# Editing a nanobody against a viral tail assembly chaperone

Target, a tail assembly chaperone from Prokaryotic dsDNA virus sp. (possibly one domain of it): MKKAKLKVRPDKASGQTFKAFEVEVRELNLQERAELNDKIMDKEVKQNFSFWLSIIKDCTDYSDEELNEYSLEELVQMSSVIIENANKKKLKK

Starting nanobody (VHH): EVQLAESGGGLVEPGGSLRLSCAASGRTDGILNMGWGRQAPGKQRELVATIFSYGFTIYVDSVKGRFTISRDNAKNTVYLQMNSLKPEDTAVYYCNAFIQVTDDDFQLSWGQGTQVTVSS

The predicted pose of the binder on its target:
Amino acid sequence: MKKAKLKVRPDKASGQTFKAFEVEVRELNLQERAELNDKIMDKEVKQNFSFWLSIIKDCTDYSDEELNEYSLEELVQMSSVIIENANKKKLKK
Amino acid sequence: EVQLAESGGGLVEPGGSLRLSCAASGRTDGILNMGWGRQAPGKQRELVATIFSYGFTIYVDSVKGRFTISRDNAKNTVYLQMNSLKPEDTAVYYCNAFIQVTDDDFQLSWGQGTQVTVSS
């Protein structure tokens, strides 16, 4: 199964500090991208932290122990990377 | 390089409203999402809201129902409508942009911040 290694770094010009990190994301097939989109667009699902953690778990191979090393802000940013990467591939087709 | 310019901060009484704006300029064609963070005196910066390229939004629980993030894609501008403001919302508010630099390389850029003060 193909994986994408995505790098997230701070913009040094902004003067903000932010630890750079990498996200390794499974490349989703059409069915998986459709399921992710359906999950995100479901108006009846409460989009809390548990919801976003489930997105990360569906789209990566990270263990619970590995994910426990990230702050809440970092986990939300990881979810953003996953969603944008999956939707970018879909849009090109 | 992308530049972020925040505006709309100020002094407001409890219960009041403010609307923040953040305009992105420079090499904006790589921007995938934009959002807001804030840092109160003596506290760590926290996420406030993010808007994805497809219009989907994330809010932290402390602002949900009171703050609304929106964007104007034509202008590469994001807005934060802040209603029912409380003294606890006092902070410097920073705009951010998530930018794809290459196929596998992403950058999170932050603005210089705009002060919001909620007090009598």

The site spans a strand and helices of the target. The binder's CDR3 pairs backbone to backbone with the target's K7, R9 and D11, while CDR2 lies against a helical surface that includes the target's W52, V76 and S80.

All structures and binding effects here come from modelling, and none is an experimental result. Numbering is sequential along each chain, with no antibody scheme. Each round edits the incumbent, the best binder so far.

## Round 1: N33S+F52Y+Q107L

N33S+F52Y+Q107L leaves predicted binding essentially unchanged, and the starting design stays. In CDR3, L107 extends glutamine's contact with target D11 to R9 and P10. In CDR2, Y52 hydrogen-bonds to target S80 but gives up phenylalanine's contacts with I83 and E84. In CDR1, S33 loses an already faint contact. Gains and losses may cancel.

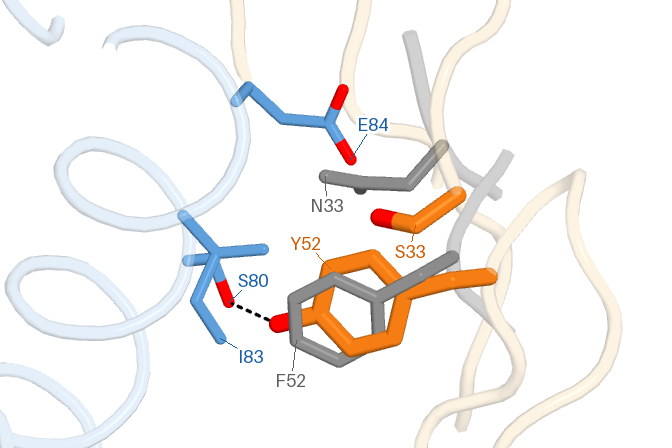
F52Y and N33S near target S80, I83 and E84, with old side chains gray, new ones orange and target residues blue. Only one of the repeated predictions is pictured each time, with dashes for its possible hydrogen bonds; the text follows the consensus of the predictions, so the two can differ.

## Round 2: L32F+I58R+D103Y

L32F+I58R+D103Y brings a large predicted loss and is dropped. The variant cannot be placed reliably, so only the old contacts offer clues: L32 rests against target E84, D103 grazes L6, and I58 covers W52 and V76. A charged arginine may suit that last, nonpolar patch poorly, but no edit is isolated.

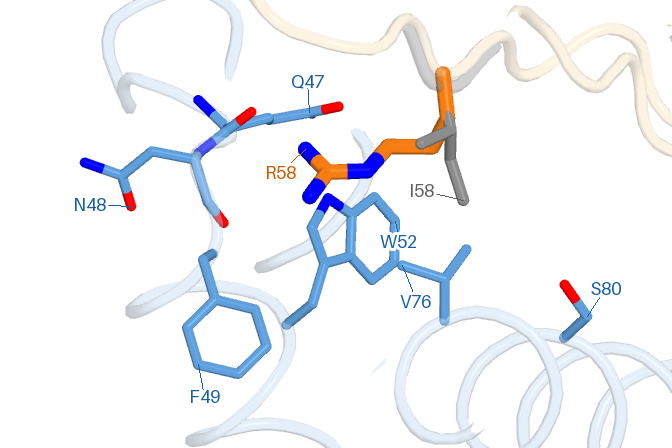
I58R near target F49, W52 and V76, with the variant laid onto the earlier design's pose.

## Round 3: L32S+F52Y+L108D

With L32S+F52Y+L108D, predicted binding is greatly reduced and the docking is uncertain, so the incumbent stays. L108 belongs to the paired CDR3 strand and touches target F18, where aspartate would put a charge against an aromatic ring. That is one plausible cost; shortening L32 beside target E84 or adding a hydroxyl at position 52 could also contribute.

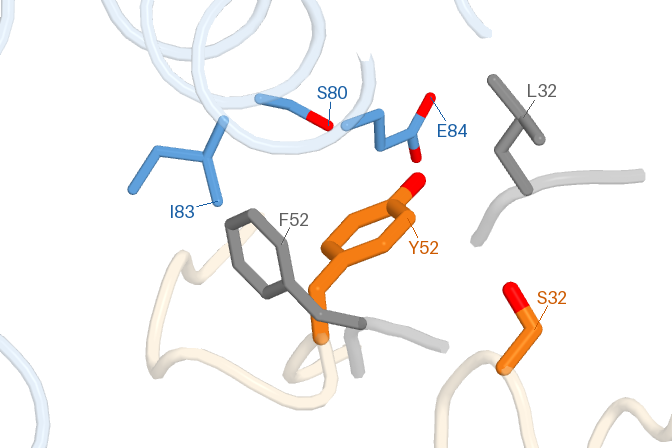
F52Y and L32S near target S80, I83 and E84.

## Round 4: Q107E

Q107E makes no clear difference in the prediction and is not kept. Glutamate forms a salt bridge with target R9 and still touches D11. The neighbouring acid, or the cost of shedding water, may offset the attraction.

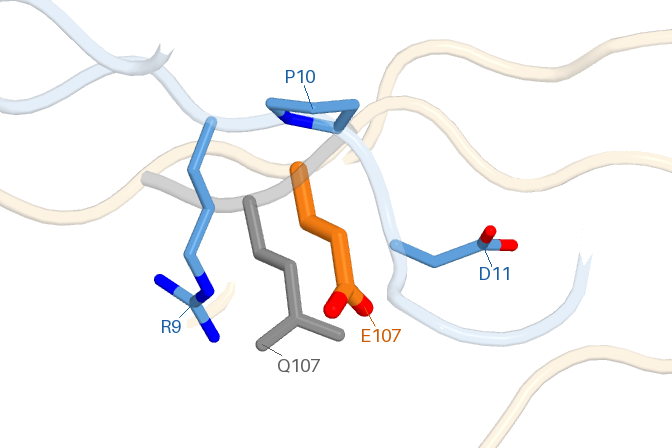
Q107E beside target R9, P10 and D11.

## Round 5: N33S+S53L+I58F

N33S+S53L+I58F comes out behind in the prediction and is discarded, with no dependable binding geometry. N33 and S53 have little or no target contact, whereas I58 sits against target W52 and V76. A rigid ring might crowd that patch, though the other edits could disturb the loops themselves.

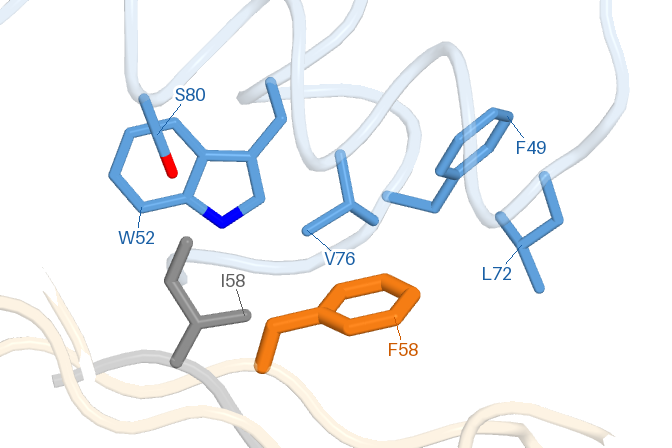
I58F near target F49, W52 and V76.

## Round 6: Q107L

Q107L gives a predicted gain and becomes the incumbent. Where glutamine touches only target D11, leucine lies across R9, P10 and D11. Charged residues have hydrocarbon stems, and these, with the proline ring, plausibly offer leucine a nonpolar surface. The result also suggests that N33S and F52Y together masked this benefit in round 1.

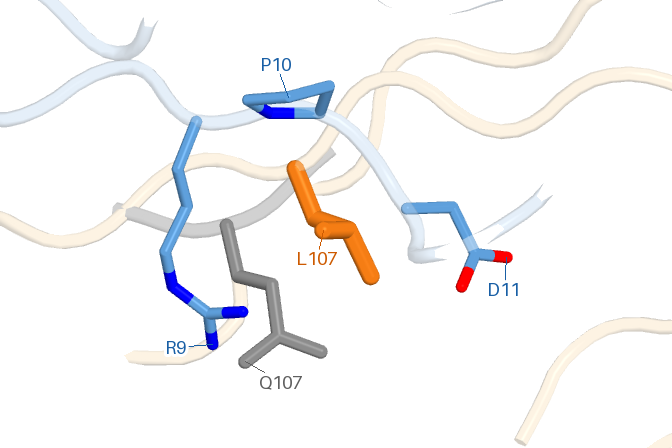
Q107L beside target R9, P10 and D11.

## Round 7: F106L

F106L is expected to reduce affinity, so phenylalanine stays. Leucine preserves the backbone hydrogen bonds to target K7 and R9 and the contacts with V8 and V81, but no longer reaches L6. The larger ring probably fills this hydrophobic space between strand and helix more completely.

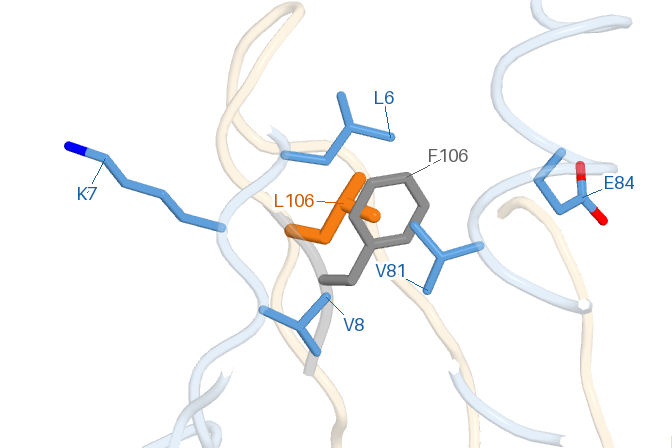
F106L among target L6, V8 and V81.

## Round 8: L107S

Predicted binding is reduced by L107S, and leucine is retained. Serine hydrogen-bonds to the backbone of target R9 and D11 but gives up the packing across R9, P10 and D11. Covering this surface appears to be worth more than the added polar bonds.

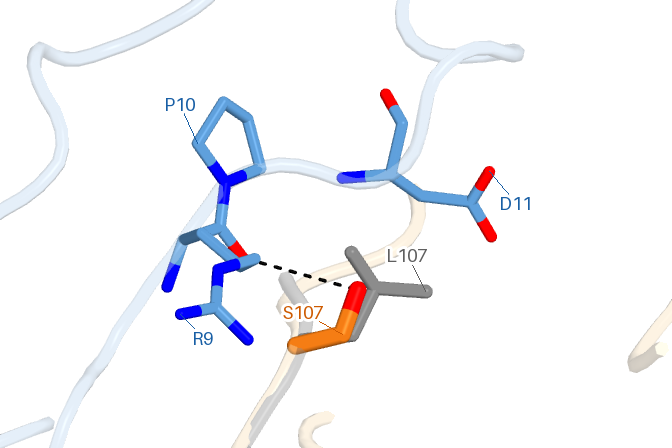
L107S beside target R9, P10 and D11.

## Round 9: F106R+L108N

F106R+L108N falls far behind in the prediction and is dropped, without a trustworthy model of the complex. In the incumbent, F106 meets target L6, V8 and V81, and L108 meets F18 and E73. Making both side chains polar probably undermines the paired strand's hydrophobic support, though their shares cannot be separated.

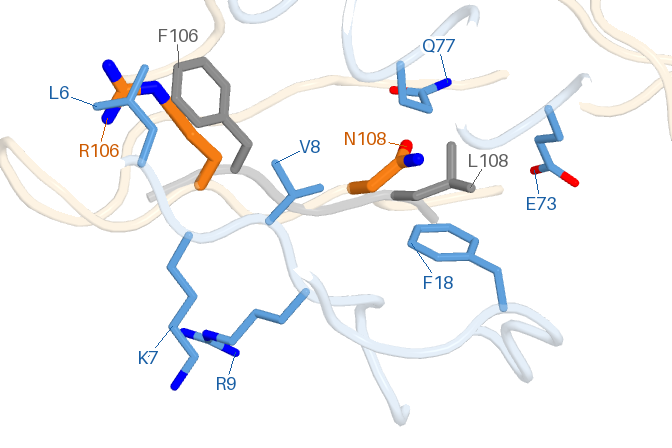
F106R and L108N near target L6, V8, F18 and E73.

## Round 10: L32P+Y54R+N96E

For L32P+Y54R+N96E the predicted loss is large and the binder's placement unresolved, so the incumbent stands. Y54R removes a ring that touches target I83 and hydrogen-bonds to N87. Proline could distort CDR1 beside target E84, and N96E adds a charge where there is no steady target contact. Any of these might be responsible.

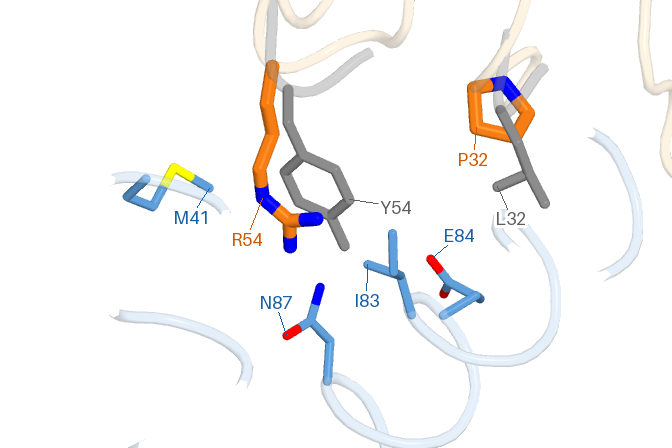
Y54R and L32P near target I83, E84 and N87, with the variant laid onto the earlier design's pose.

## Round 11: F98L+F106Y

F98L+F106Y is expected to enhance affinity, and both edits join the incumbent. Y106 keeps the ring contacts with target L6, V8 and V81 and adds a hydrogen bond to K88. The smaller L98 leaves target V8, Q77 and S80, keeps V81 and reaches E84. Elsewhere, binder W110 gains a backbone hydrogen bond to target S14, while binder D105 loses its salt bridge to R9. Either edit could drive the gain.

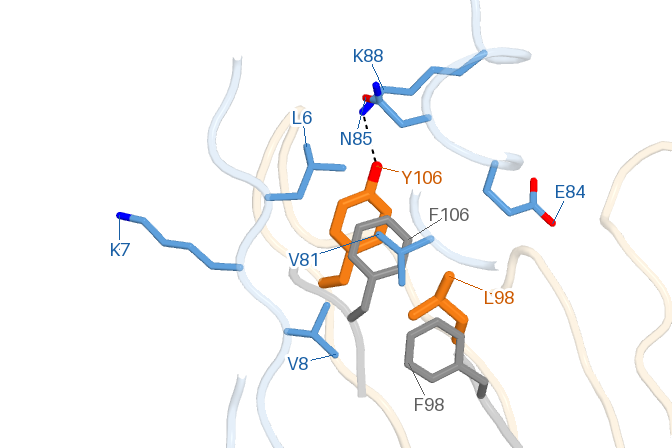
F98L and F106Y near target V8, V81, E84 and K88.

## Round 12: I99T+Q100L+Y106F

With I99T+Q100L+Y106F, predicted binding is improved, and this variant takes over. The local contacts explain little: T99 loses a faint contact with target D11, L100 only brushes E84 and K88, and F106 gives up the bond to K88 while adding contact with E84. The binder also shifts, so that its N33 hydrogen-bonds to target Q77 and its framework R45 to Q16 and the T17 backbone. The benefit may come from this repositioning.

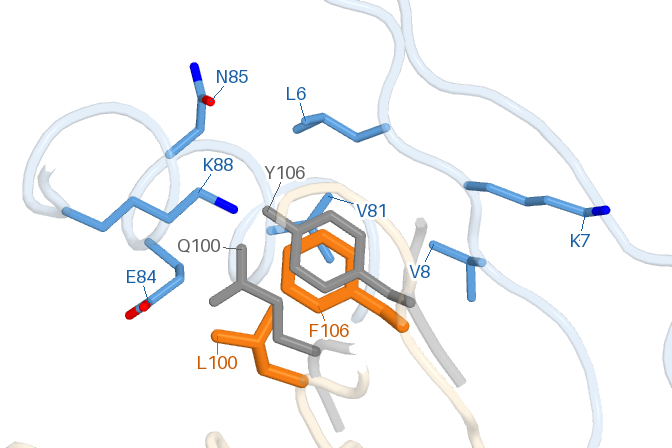
Y106F and Q100L near target V81, E84 and K88.

## Round 13: D103E+L107W

D103E+L107W is expected to reduce affinity sharply and is not adopted. E103 adds a salt bridge to target K93, and W107 touches R9 and D11 as leucine does, so the edited sites do not explain the loss. Elsewhere, binder N33 loses hydrogen bonds to target Q77 and S80, and binder R45 its bond to T17, which may matter more.

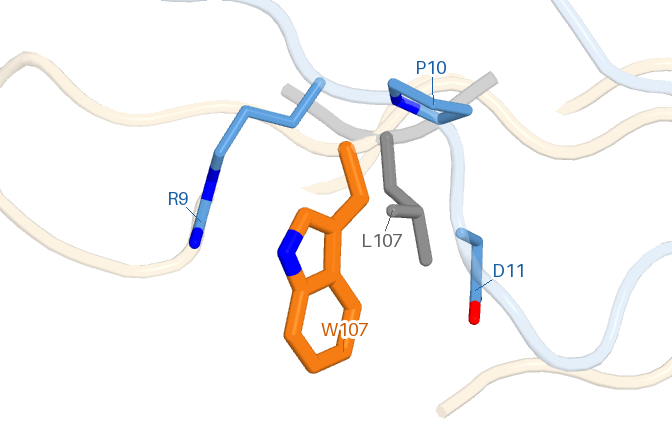
L107W beside target R9, P10 and D11.

## Round 14: L98W

L98W produces a large predicted loss, so leucine stays. L98 rests against target Q77, whereas the tryptophan variant finds no convincing fit. Since both phenylalanine and leucine are accommodated here, the double ring may simply be too bulky.

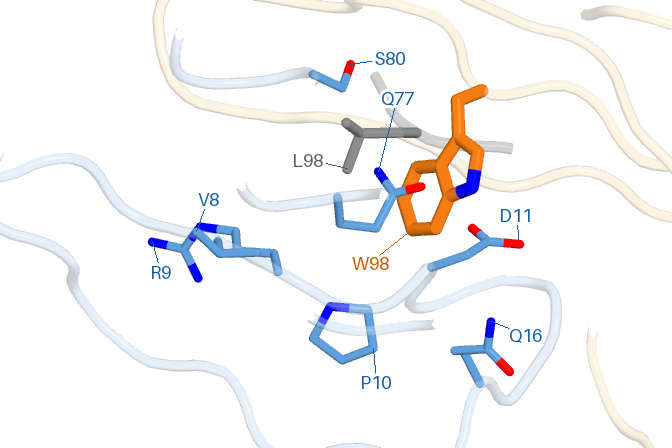
L98W near target V8, Q77 and S80.

## Round 15: S109D

Predicted binding is strongly reduced by S109D, and serine is kept. Its hydroxyl hydrogen-bonds to target D11, while aspartate brings one negative charge close to another. Repulsion is the likely cause. Binder R45 also loses its links to target Q16, T17 and E73.

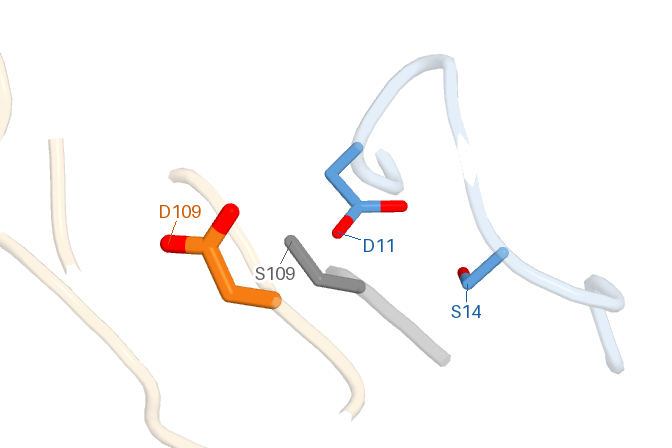
S109D beside target D11 and S14.

## Round 16: T50N+F52R

T50N+F52R comes out far behind in the prediction, and the incumbent remains. N50 still touches target V76, while R52 trades phenylalanine's contact with target S80 for contact with W52 and a hydrogen bond to S79. The binder shifts, and its framework loses contacts with target Q16 and T17, which may outweigh the new bond.

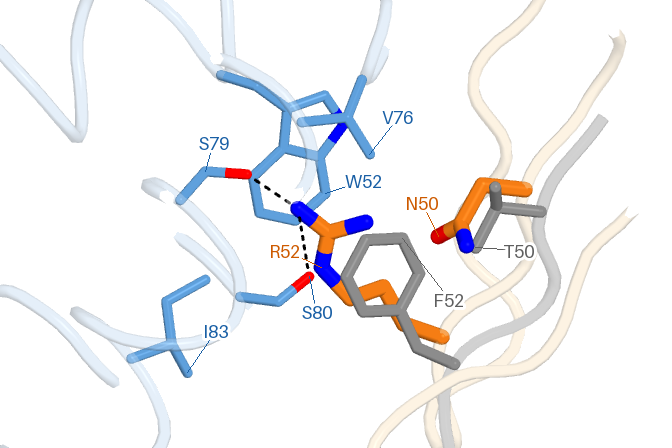
T50N and F52R near target W52, V76, S79 and S80.

## The resulting design

The best design is that of round 12, which carries F98L+I99T+Q100L+Q107L, all in CDR3. It comes out far ahead of the start in the prediction, with moderate confidence in the modelled interface.

Final sequence: EVQLAESGGGLVEPGGSLRLSCAASGRTDGILNMGWGRQAPGKQRELVATIFSYGFTIYVDSVKGRFTISRDNAKNTVYLQMNSLKPEDTAVYYCNALTLVTDDDFLLSWGQGTQVTVSS

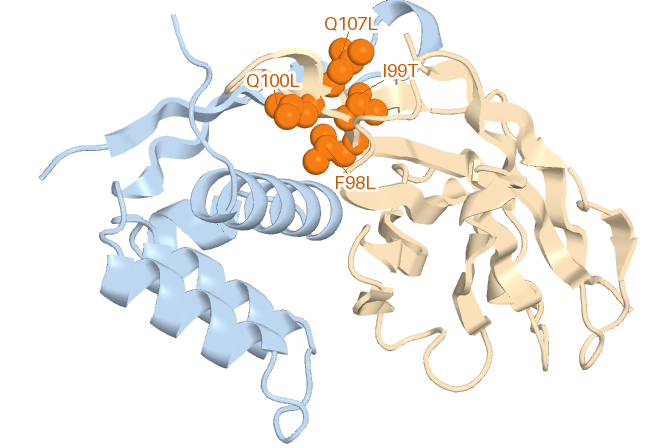
The whole final complex, with the target pale blue, the binder pale orange and side chains that differ from the start as orange spheres.

## What this target wants

The predictions favor a CDR3 strand whose positions 104, 106 and 108 pair with the backbone of target K7, R9 and D11. They favor an aromatic ring at 106 against target L6, V8 and V81, leucine at 107 over the stems of R9 and D11, and serine at 109 as a hydrogen-bond donor to D11. Leucine at 108, against target F18, and at 98, against Q77, is retained, though neither is shown to be optimal.

On the helices, the favored design keeps binder L47, F52, Y54, F56 and I58 over a surface including target F49, W52, V76, S80 and I83. Binder N33 and R45 supply polar links to target Q77 and Q16, respectively. The CDR2 evidence is weaker, because its edits always come in combination.

The predictions disfavor leucine at 106, serine at 107, tryptophan at 98 and an acid at 109. Combinations that put charges into hydrophobic contacts also fare badly, and a new salt bridge or hydrogen bond does not by itself ensure a predicted gain.